# Antibody Fv mutants against a DUF971 domain-containing protein

The target is a DUF971 domain-containing protein from a Chloroflexota bacterium.

Target sequence: MMEITWEDGTRSTYSGEQLRWACPCAECRGEAGMAGRLSRVKSLSDAELKIRDVTLVGQYALQIAFESGHATGIYTFSLLRHLMT

Starting Fv (heavy chain H:, light chain L:, each numbered sequentially): VH: DVQLQESGPSLVKPSQTLSLTCSVTGDSVSRRAWSWIRKFPGNRLEYMGYVNAKDYADYNPSLKSRISITRDTSKNQYYLDLNSVTTEDTATYYCANGLGEYWGQGTLVTVSA VL: DIVLTQSPATLSVTPGNSVSLSCRASQSILYLLHWYQQKSHESPRLLIKYASSRASGIPSRFRGRGRGTRFRLSINSVETEDFGMYFCQQIFMDPWTFGGGTKLEIK

Predicted complex (target, then binder):
């Protein structure tokens, strides 16, 4: 689970599953006519869904690394606000 | 499966408030972000703002003092209020989920004296 | 605000030929760009997510590519139902903004 406390005091939580299925990177979504991994599978392993690390990118985004080694997703704070559940 | 439908007046006089409703079926308004987008004459699109699952709203700065986006999860609806309209607010107004996967049909609103 | 410049403004094509539409951003938006199609009297339809990922139900003749500031939408072997407006949208930074559109019309 990842938790963000925003400047307005709001708290949001994001599961590894939510973030992995929403990963915007080319491997997950596909590129150049090639189907991405997320369009080719029905489920992901525990390691693919478990967050290992969260790294700040500039002042605008987070890079999220999963236990599987997948770390190519960049989630802007704008996108994270839209992804709140 | 997911459907959005705009409703509200098609004609609003200058200085009045434009109020629109988006009715959502096939998904819960409480579960994700929902947005309003408008298309001006001449095919220019403007993202007006959104309200998300935690009731946080953010608005295009060009509209900030005049716009409010709210929701009623019990009715599965969300709303646009745009105050102090002028003829420059004449546009087709669309509701959509925040990531643009589902859109309503759009409703033309004309602002005219 | 991030400005998206689409070119050309109008593209005339005979069905069966292929086309490429351009979207340029005023600053890097990484790969955080969507493409939409809007036919006459219809609402926008999401075609491509995150620069390159086709949305559900979108035919394989639509392909997106690009990152940073330069993006392209390709349509291989244009069909008659493809004519209409095409818009890019950046989702990198609030406010999210759209490009001015490219009209794809029959030659």

All structures and binding effects here are computed, so however plausible they look, none has been measured.

## H:Ala33→His / L:Tyr50→Leu

H:Ala33 in CDR-H1 rests against the target's His82, and L:Tyr50 in CDR-L2 lies against its Pro24 and Arg29 (unprefixed residues belong to the target). Compared with the reference, the best design so far and here the starting Fv, the modelled interface deteriorates. The mutant cannot be placed reliably. Histidine may crowd His82, or leucine may lack the flat face that suits proline and arginine.

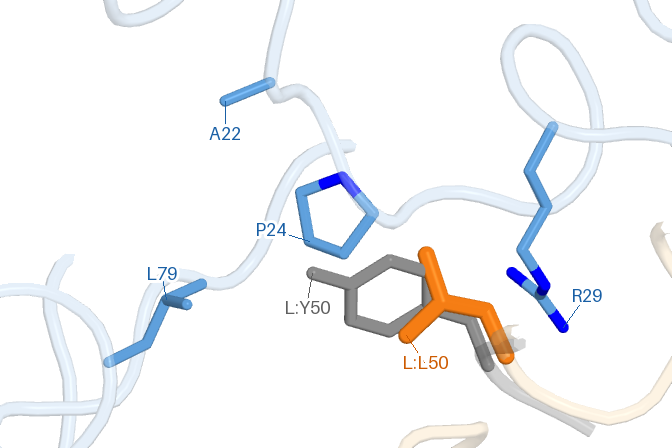
L:Tyr50→Leu beside Pro24 and Arg29, with the old side chain gray, the new one orange and target residues blue. Only one of the repeated predictions is pictured each time, with dashes for its possible hydrogen bonds; some don't hold up in repeat predictions, and the text doesn't count them.

## H:Tyr50→Arg / L:Trp96→Lys

Both H:Tyr50 in CDR-H2 and L:Trp96 in CDR-L3 contact the helical His82, and the tryptophan also hydrogen-bonds to Ser78. The pair is predicted to diminish binding, and no dependable pose emerges. Flexible cations are probably poor substitutes for rings around His82, particularly with Arg81 next door.

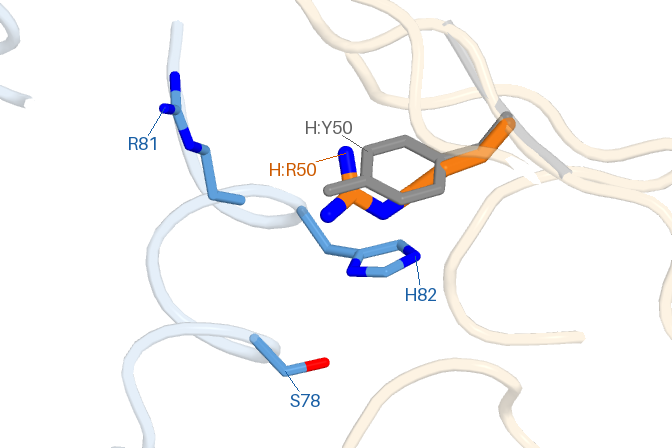
H:Tyr50→Arg, overlaid on the earlier design's pose, with Ser78, Arg81 and His82.

## L:Tyr50→Trp / L:Asp94→Gln

L:Tyr50 covers Pro24 and Arg29, while L:Asp94 in CDR-L3 hydrogen-bonds to Ser78. The modelled interface deteriorates, leaving the binding mode uncertain. Tryptophan may be too bulky for the site, or the longer, neutral glutamine may be a weaker partner for the serine hydroxyl.

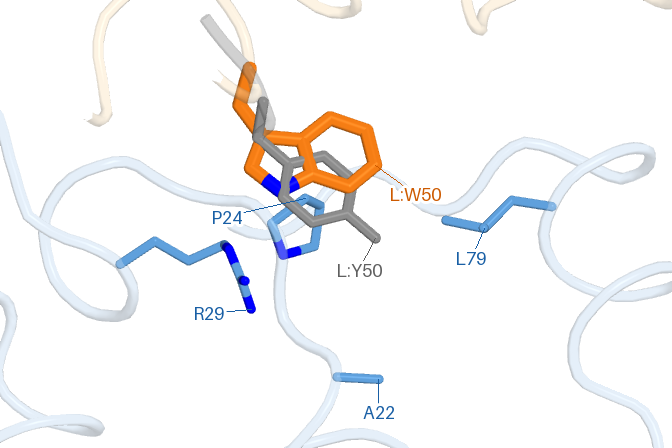
L:Tyr50→Trp with Ala22, Pro24, Arg29 and Leu79.

## H:Tyr50→Phe / L:Ser52→Ala

H:Tyr50 leans on His82. L:Ser52 in CDR-L2 hydrogen-bonds to the Gly30 backbone and touches Glu31. Predicted binding is essentially unchanged, and the reference stays.

H:Phe50 contacts Arg81 as well as His82, L:Ala52 touches Arg29, and L:Tyr31 gains a hydrogen bond to the Thr72 backbone. Both lost hydroxyls appear dispensable, although the new contacts could be compensating.

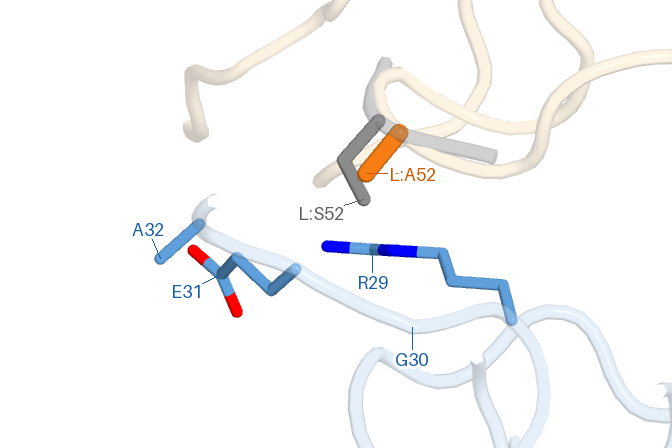
L:Ser52→Ala beside the Arg29–Ala32 stretch.

## H:Ala33→His / L:Ser53→Gln

H:Ala33 sits against His82, and L:Ser53 in CDR-L2 touches Arg29 and hydrogen-bonds to its backbone. These mutations are predicted to diminish binding, with no trustworthy placement of the Fv. Both enlarge a small residue already in contact with the target, so crowding is a plausible cause. H:His33 has now appeared in two weaker mutants, though never alone.

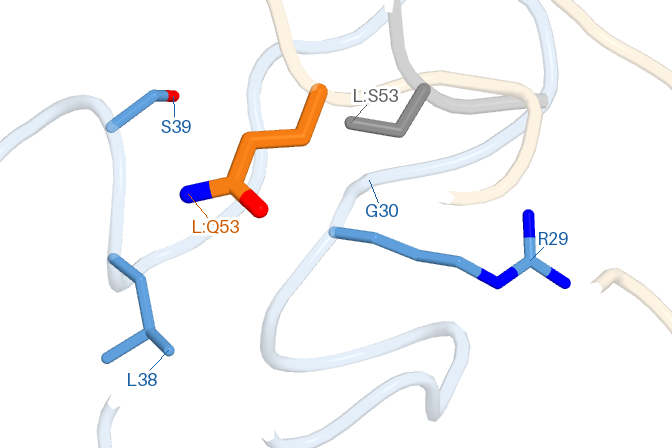
L:Ser53→Gln with Arg29, Gly30, Leu38 and Ser39.

## H:Asn52→Gln / L:Tyr50→Trp

H:Asn52 in CDR-H2 hydrogen-bonds to the Arg81 backbone and contacts Met84, while L:Tyr50 meets Pro24 and Arg29. The modelled interface deteriorates and the pose is unresolved. Glutamine keeps the amide, but its extra methylene may overshoot the backbone partner. The larger ring at L:50 could equally be responsible.

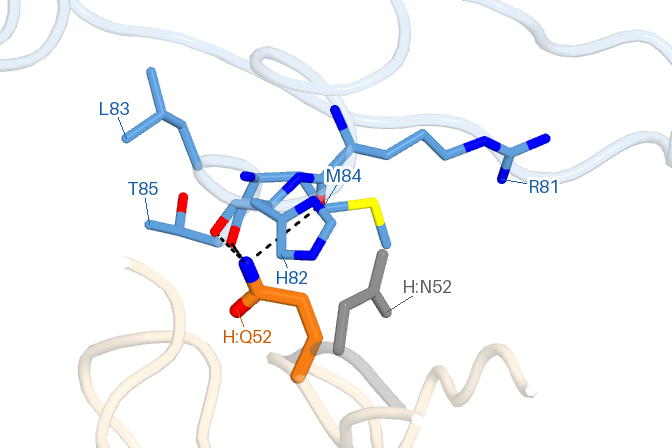
H:Asn52→Gln alongside the Arg81–Thr85 stretch.

## H:Gly98→Arg / L:Phe92→Gln

H:Gly98 in CDR-H3 only grazes His82. L:Phe92 in CDR-L3 lies across the strand residues Tyr60 and Thr76. Predicted binding diminishes, and the mutant finds no convincing orientation. Arginine may not fit beside His82, and glutamine gives up a nonpolar surface that seems suited to the strands.

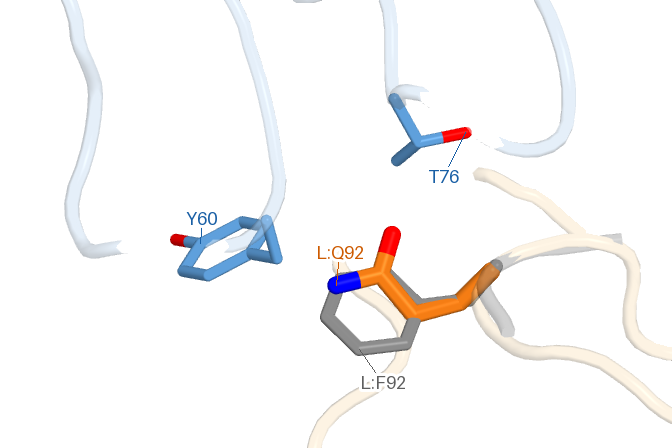
L:Phe92→Gln, overlaid on the earlier design's pose, with Tyr60 and Thr76.

## H:Tyr56→Lys / L:Phe92→Met

H:Tyr56 in CDR-H2 lies along Arg81, and L:Phe92 covers Tyr60 and Thr76. With this pair the modelled interface deteriorates, and its geometry is too uncertain to read. Lysine removes a ring that could stack with the arginine and brings a like charge. Methionine stays nonpolar but is more flexible, and its share of the loss is unknown.

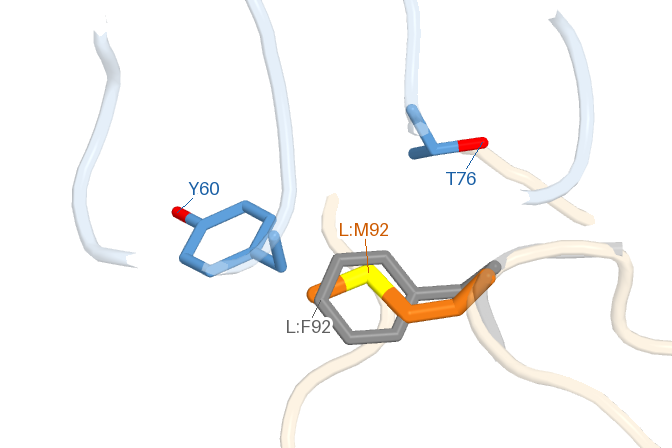
L:Phe92→Met with Tyr60 and Thr76.

## H:Gly98→Ser / L:Leu32→Tyr

H:Gly98 has only marginal contact with His82, and L:Leu32 in CDR-L1 touches Thr76. The mutations are predicted to boost binding, and this mutant becomes the reference.

H:Ser98 nestles against His82 and hydrogen-bonds to it. L:Tyr32 contacts Thr76 and Leu79 and hydrogen-bonds to the backbone of Ile74 and Thr76. H:Lys54 also picks up Thr85, while H:Tyr47 loses its bond to His82, H:Ala53 leaves Thr85 and L:Tyr31 leaves Cys25. Both new residues add a hydroxyl that finds a partner, so either or both may explain the gain.

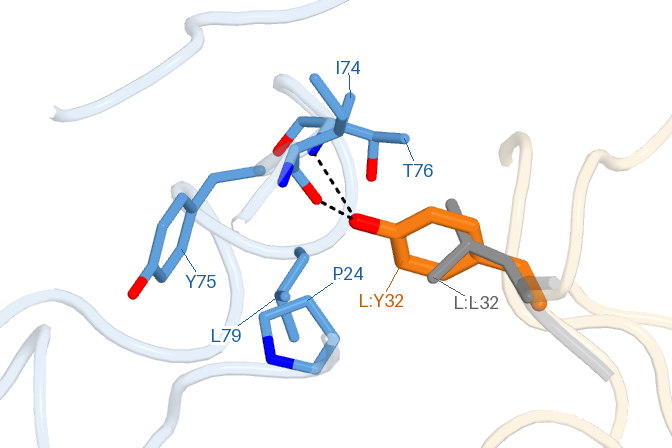
L:Leu32→Tyr with Pro24, Ile74, Tyr75, Thr76 and Leu79.

## H:Tyr56→Glu / L:Ser53→Tyr

H:Tyr56 flanks Arg81, and L:Ser53 touches Arg29 and bonds to its backbone. The modelled interface deteriorates sharply, with no credible pose. Glutamate could in principle pair with Arg81, yet mutants with either charge at H:56 fare poorly, hinting that the ring matters. Tyrosine at L:53 may also be too large, as glutamine may have been.

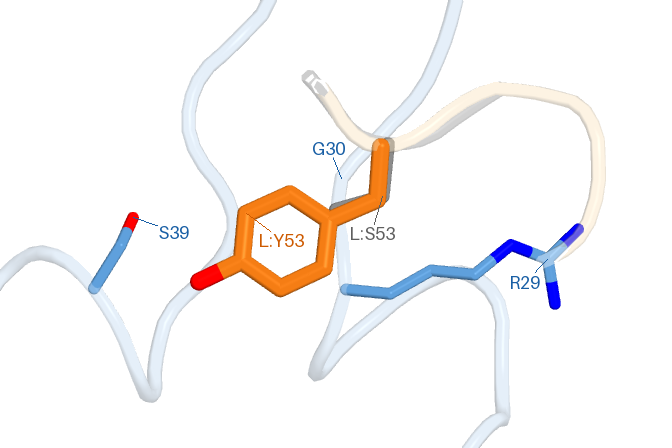
L:Ser53→Tyr with Arg29, Gly30 and Ser39.

## L:Tyr31→Asn / L:Trp96→Tyr

L:Tyr31 in CDR-L1 contacts Pro24 and hydrogen-bonds to the Ile74 backbone. L:Trp96 bonds to Ser78 and rests against His82. The modelled interface improves, and both mutations pass into the new reference.

L:Asn31 hydrogen-bonds to the Pro24 backbone, and L:Tyr96 keeps the tryptophan's contacts while adding a hydrogen bond to His82. L:Tyr32 now reaches Pro24, H:Leu99 meets His82 and H:Ala53 regains Thr85. The smaller side chains may let their neighbors settle closer, though their separate contributions are unknown.

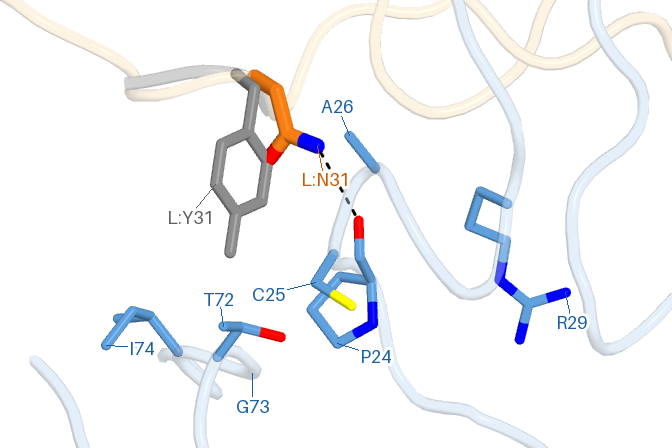
L:Tyr31→Asn with Pro24, Cys25, Arg29 and Ile74 among the surrounding residues.

## L:Arg54→Ser / L:Phe92→Lys

L:Arg54 in CDR-L2 just brushes Gly33, whereas L:Phe92 spans Tyr60 and Thr76. This mutant is predicted to diminish binding. L:Ser54 makes no lasting target contact, and L:Lys92 keeps Tyr60 but loses Thr76. Because the arginine touched so little, poorer coverage of Thr76 is the likelier cause.

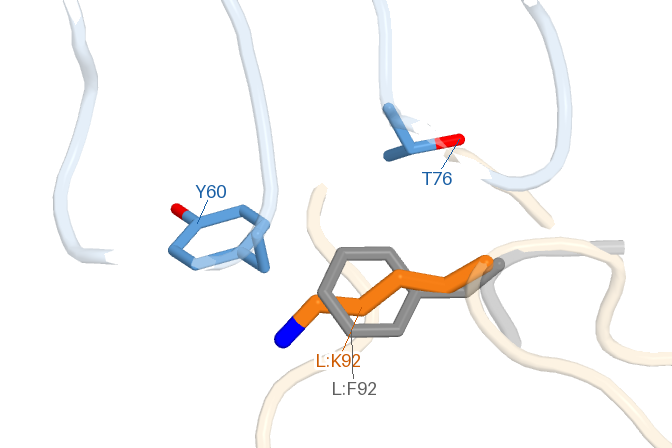
L:Phe92→Lys with Tyr60 and Thr76.

## L:Tyr32→Asn / L:Tyr96→Trp

L:Tyr32 contacts Pro24, Thr76 and Leu79 and bonds to the backbone of Ile74 and Thr76. L:Tyr96 hydrogen-bonds to Ser78 and His82. Replacing both makes the modelled interface deteriorate.

L:Asn32 scarcely reaches Thr76 and is probably too short for the strand backbone. L:Trp96 still bonds to Ser78 and touches His82, but without a hydrogen bond to the histidine. His82 also loses its bond with L:Asp94 and its contact with H:Leu99, while gaining a contact with H:Tyr47.

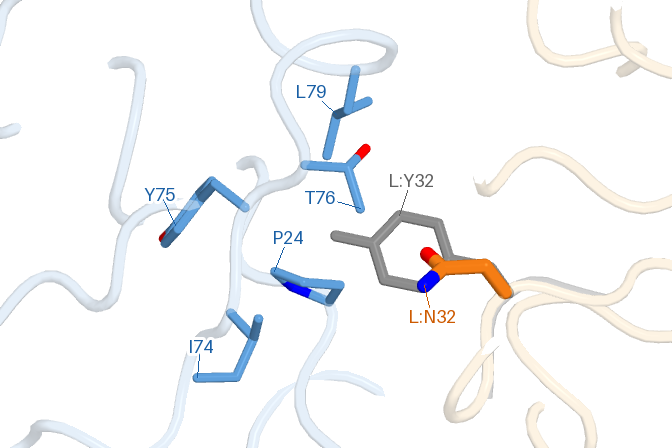
L:Tyr32→Asn with Pro24, Ile74, Thr76 and Leu79.

## H:Tyr50→Ser / L:Tyr32→Arg

H:Tyr50 borders His82, and L:Tyr32 bridges Pro24, the Ile74–Thr76 strand and Leu79. Together the mutations are predicted to diminish binding.

H:Ser50 all but loses His82, and H:Leu99 leaves it too. L:Arg32 keeps Pro24 and the Ile74 backbone bond but gives up Thr76 and Leu79, while the L:Phe92 backbone gains a bond to Thr76. Thinner packing at either site could account for the decline.

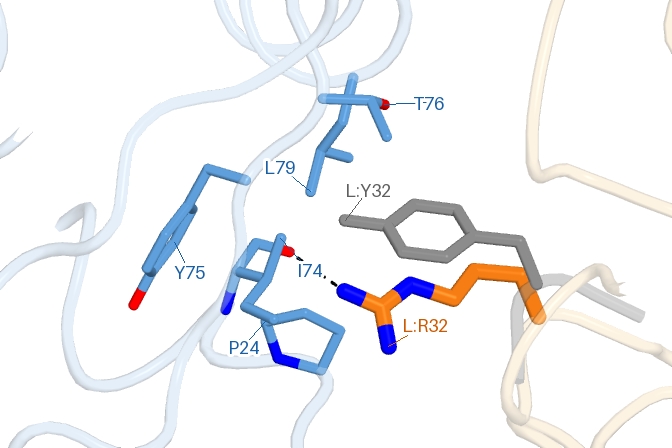
L:Tyr32→Arg with Pro24, Ile74, Thr76 and Leu79.

## L:Tyr32→Arg / L:Phe92→Leu

L:Tyr32 and L:Phe92 share Thr76, with the tyrosine also reaching Pro24, Ile74 and Leu79 and the phenylalanine Tyr60. The modelled interface holds about level, and the reference is retained.

L:Arg32 again engages Pro24 and the Ile74 backbone. L:Leu92 touches Thr76 and bonds to it through its own backbone, L:Met93 takes over Tyr60, and the L:Asp94 backbone bonds to Ser78. These gains may offset the losses, which include L:Leu30 on Ile74, H:Leu99 on His82 and the L:Ser53 bond to Arg29. Arginine's tolerance here casts suspicion on H:Ser50 in the previous mutant, without proving the case.

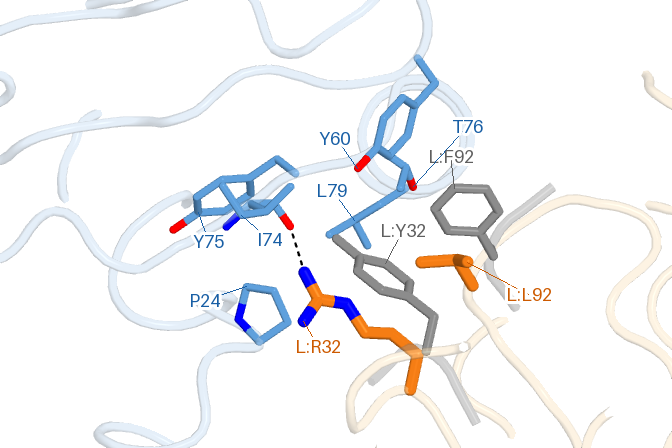
L:Tyr32→Arg / L:Phe92→Leu with Pro24, Tyr60, Ile74, Thr76 and Leu79.

## H:Tyr50→Gln / L:Ser52→His

H:Tyr50 contacts His82, and L:Ser52 touches Glu31 and bonds to the Gly30 backbone. The pair is predicted to diminish binding greatly, and no reliable complex is obtained. Every mutant lacking a ring at H:50 has fared worse, whereas phenylalanine was tolerated. Histidine may additionally crowd the Gly30 loop, where alanine fitted.

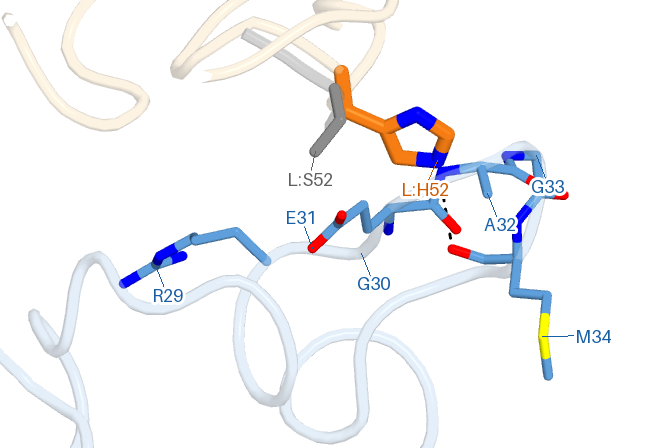
L:Ser52→His beside the Arg29–Met34 stretch.

## L:Ser53→Ala / L:Ile91→Leu

L:Ser53 touches Arg29 and hydrogen-bonds to its backbone, while L:Ile91 in CDR-L3 makes glancing contact with Ser78. The modelled interface improves, making this mutant the reference.

L:Ala53 stays against Arg29 without the hydrogen bond, L:Leu91 lightly brushes Thr76, and H:Leu99 leaves His82. These contacts do not explain the gain, though they suggest that small size matters more than a hydroxyl at L:53.

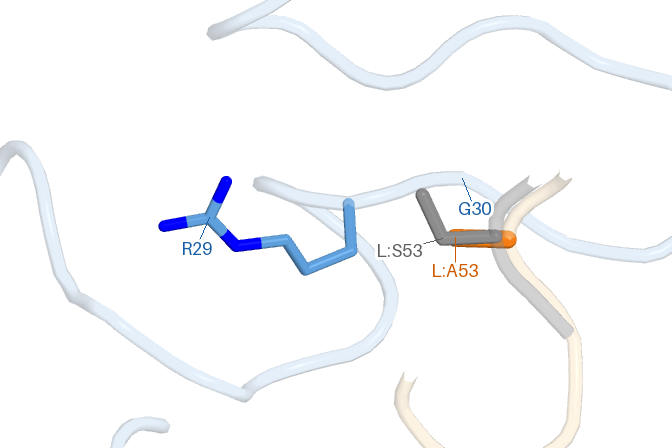
L:Ser53→Ala with Arg29 and Gly30.

## Final design and target preferences

The last mutant is the best overall, carrying H:Gly98→Ser / L:Tyr31→Asn / L:Leu32→Tyr / L:Ser53→Ala / L:Ile91→Leu / L:Trp96→Tyr. It is predicted to bind far better than the starting Fv, with moderate confidence in the modelled interface.

Final sequence: VH: DVQLQESGPSLVKPSQTLSLTCSVTGDSVSRRAWSWIRKFPGNRLEYMGYVNAKDYADYNPSLKSRISITRDTSKNQYYLDLNSVTTEDTATYYCANSLGEYWGQGTLVTVSA VL: DIVLTQSPATLSVTPGNSVSLSCRASQSILNYLHWYQQKSHESPRLLIKYASARASGIPSRFRGRGRGTRFRLSINSVETEDFGMYFCQQLFMDPYTFGGGTKLEIK

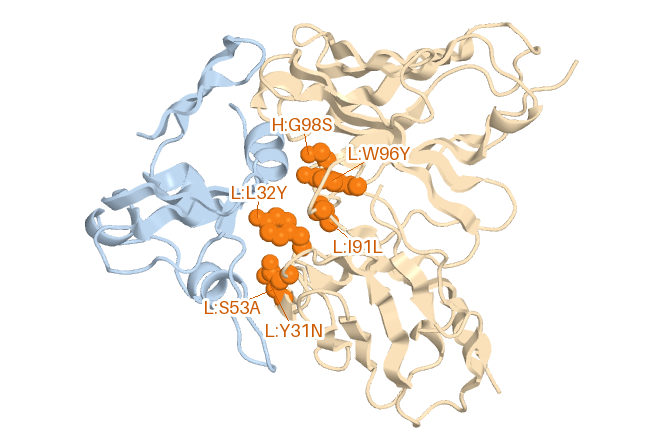
The final complex, with the target pale blue, the binder pale orange and side chains that differ from the start as orange spheres.

Since all mutations came in pairs, single-position preferences are inferences. Around Ser78, Arg81 and His82, the predictions favor aromatic rings combined with compact hydrogen-bonding groups: Tyr or Phe at H:50, Tyr at H:56 and L:96, Ser at H:98, Asn at H:52 and Asp at L:94, with a small Ala at H:33.

Along the Ile74–Thr76 strand, they favor a residue at L:32 long enough to bond to the backbone, preferably Tyr, and Phe at L:92 to cover Tyr60 and Thr76. Arg and Leu are tolerated together at those positions. Near Pro24 and Arg29, they favor Asn at L:31, Tyr at L:50 and small residues at L:52 and L:53.

The changes to avoid, on these predictions, are added bulk at H:33, L:52 or L:53, long cations beside His82, a short side chain at L:32, and charged or polar replacements for the rings at H:50, H:56 and L:92.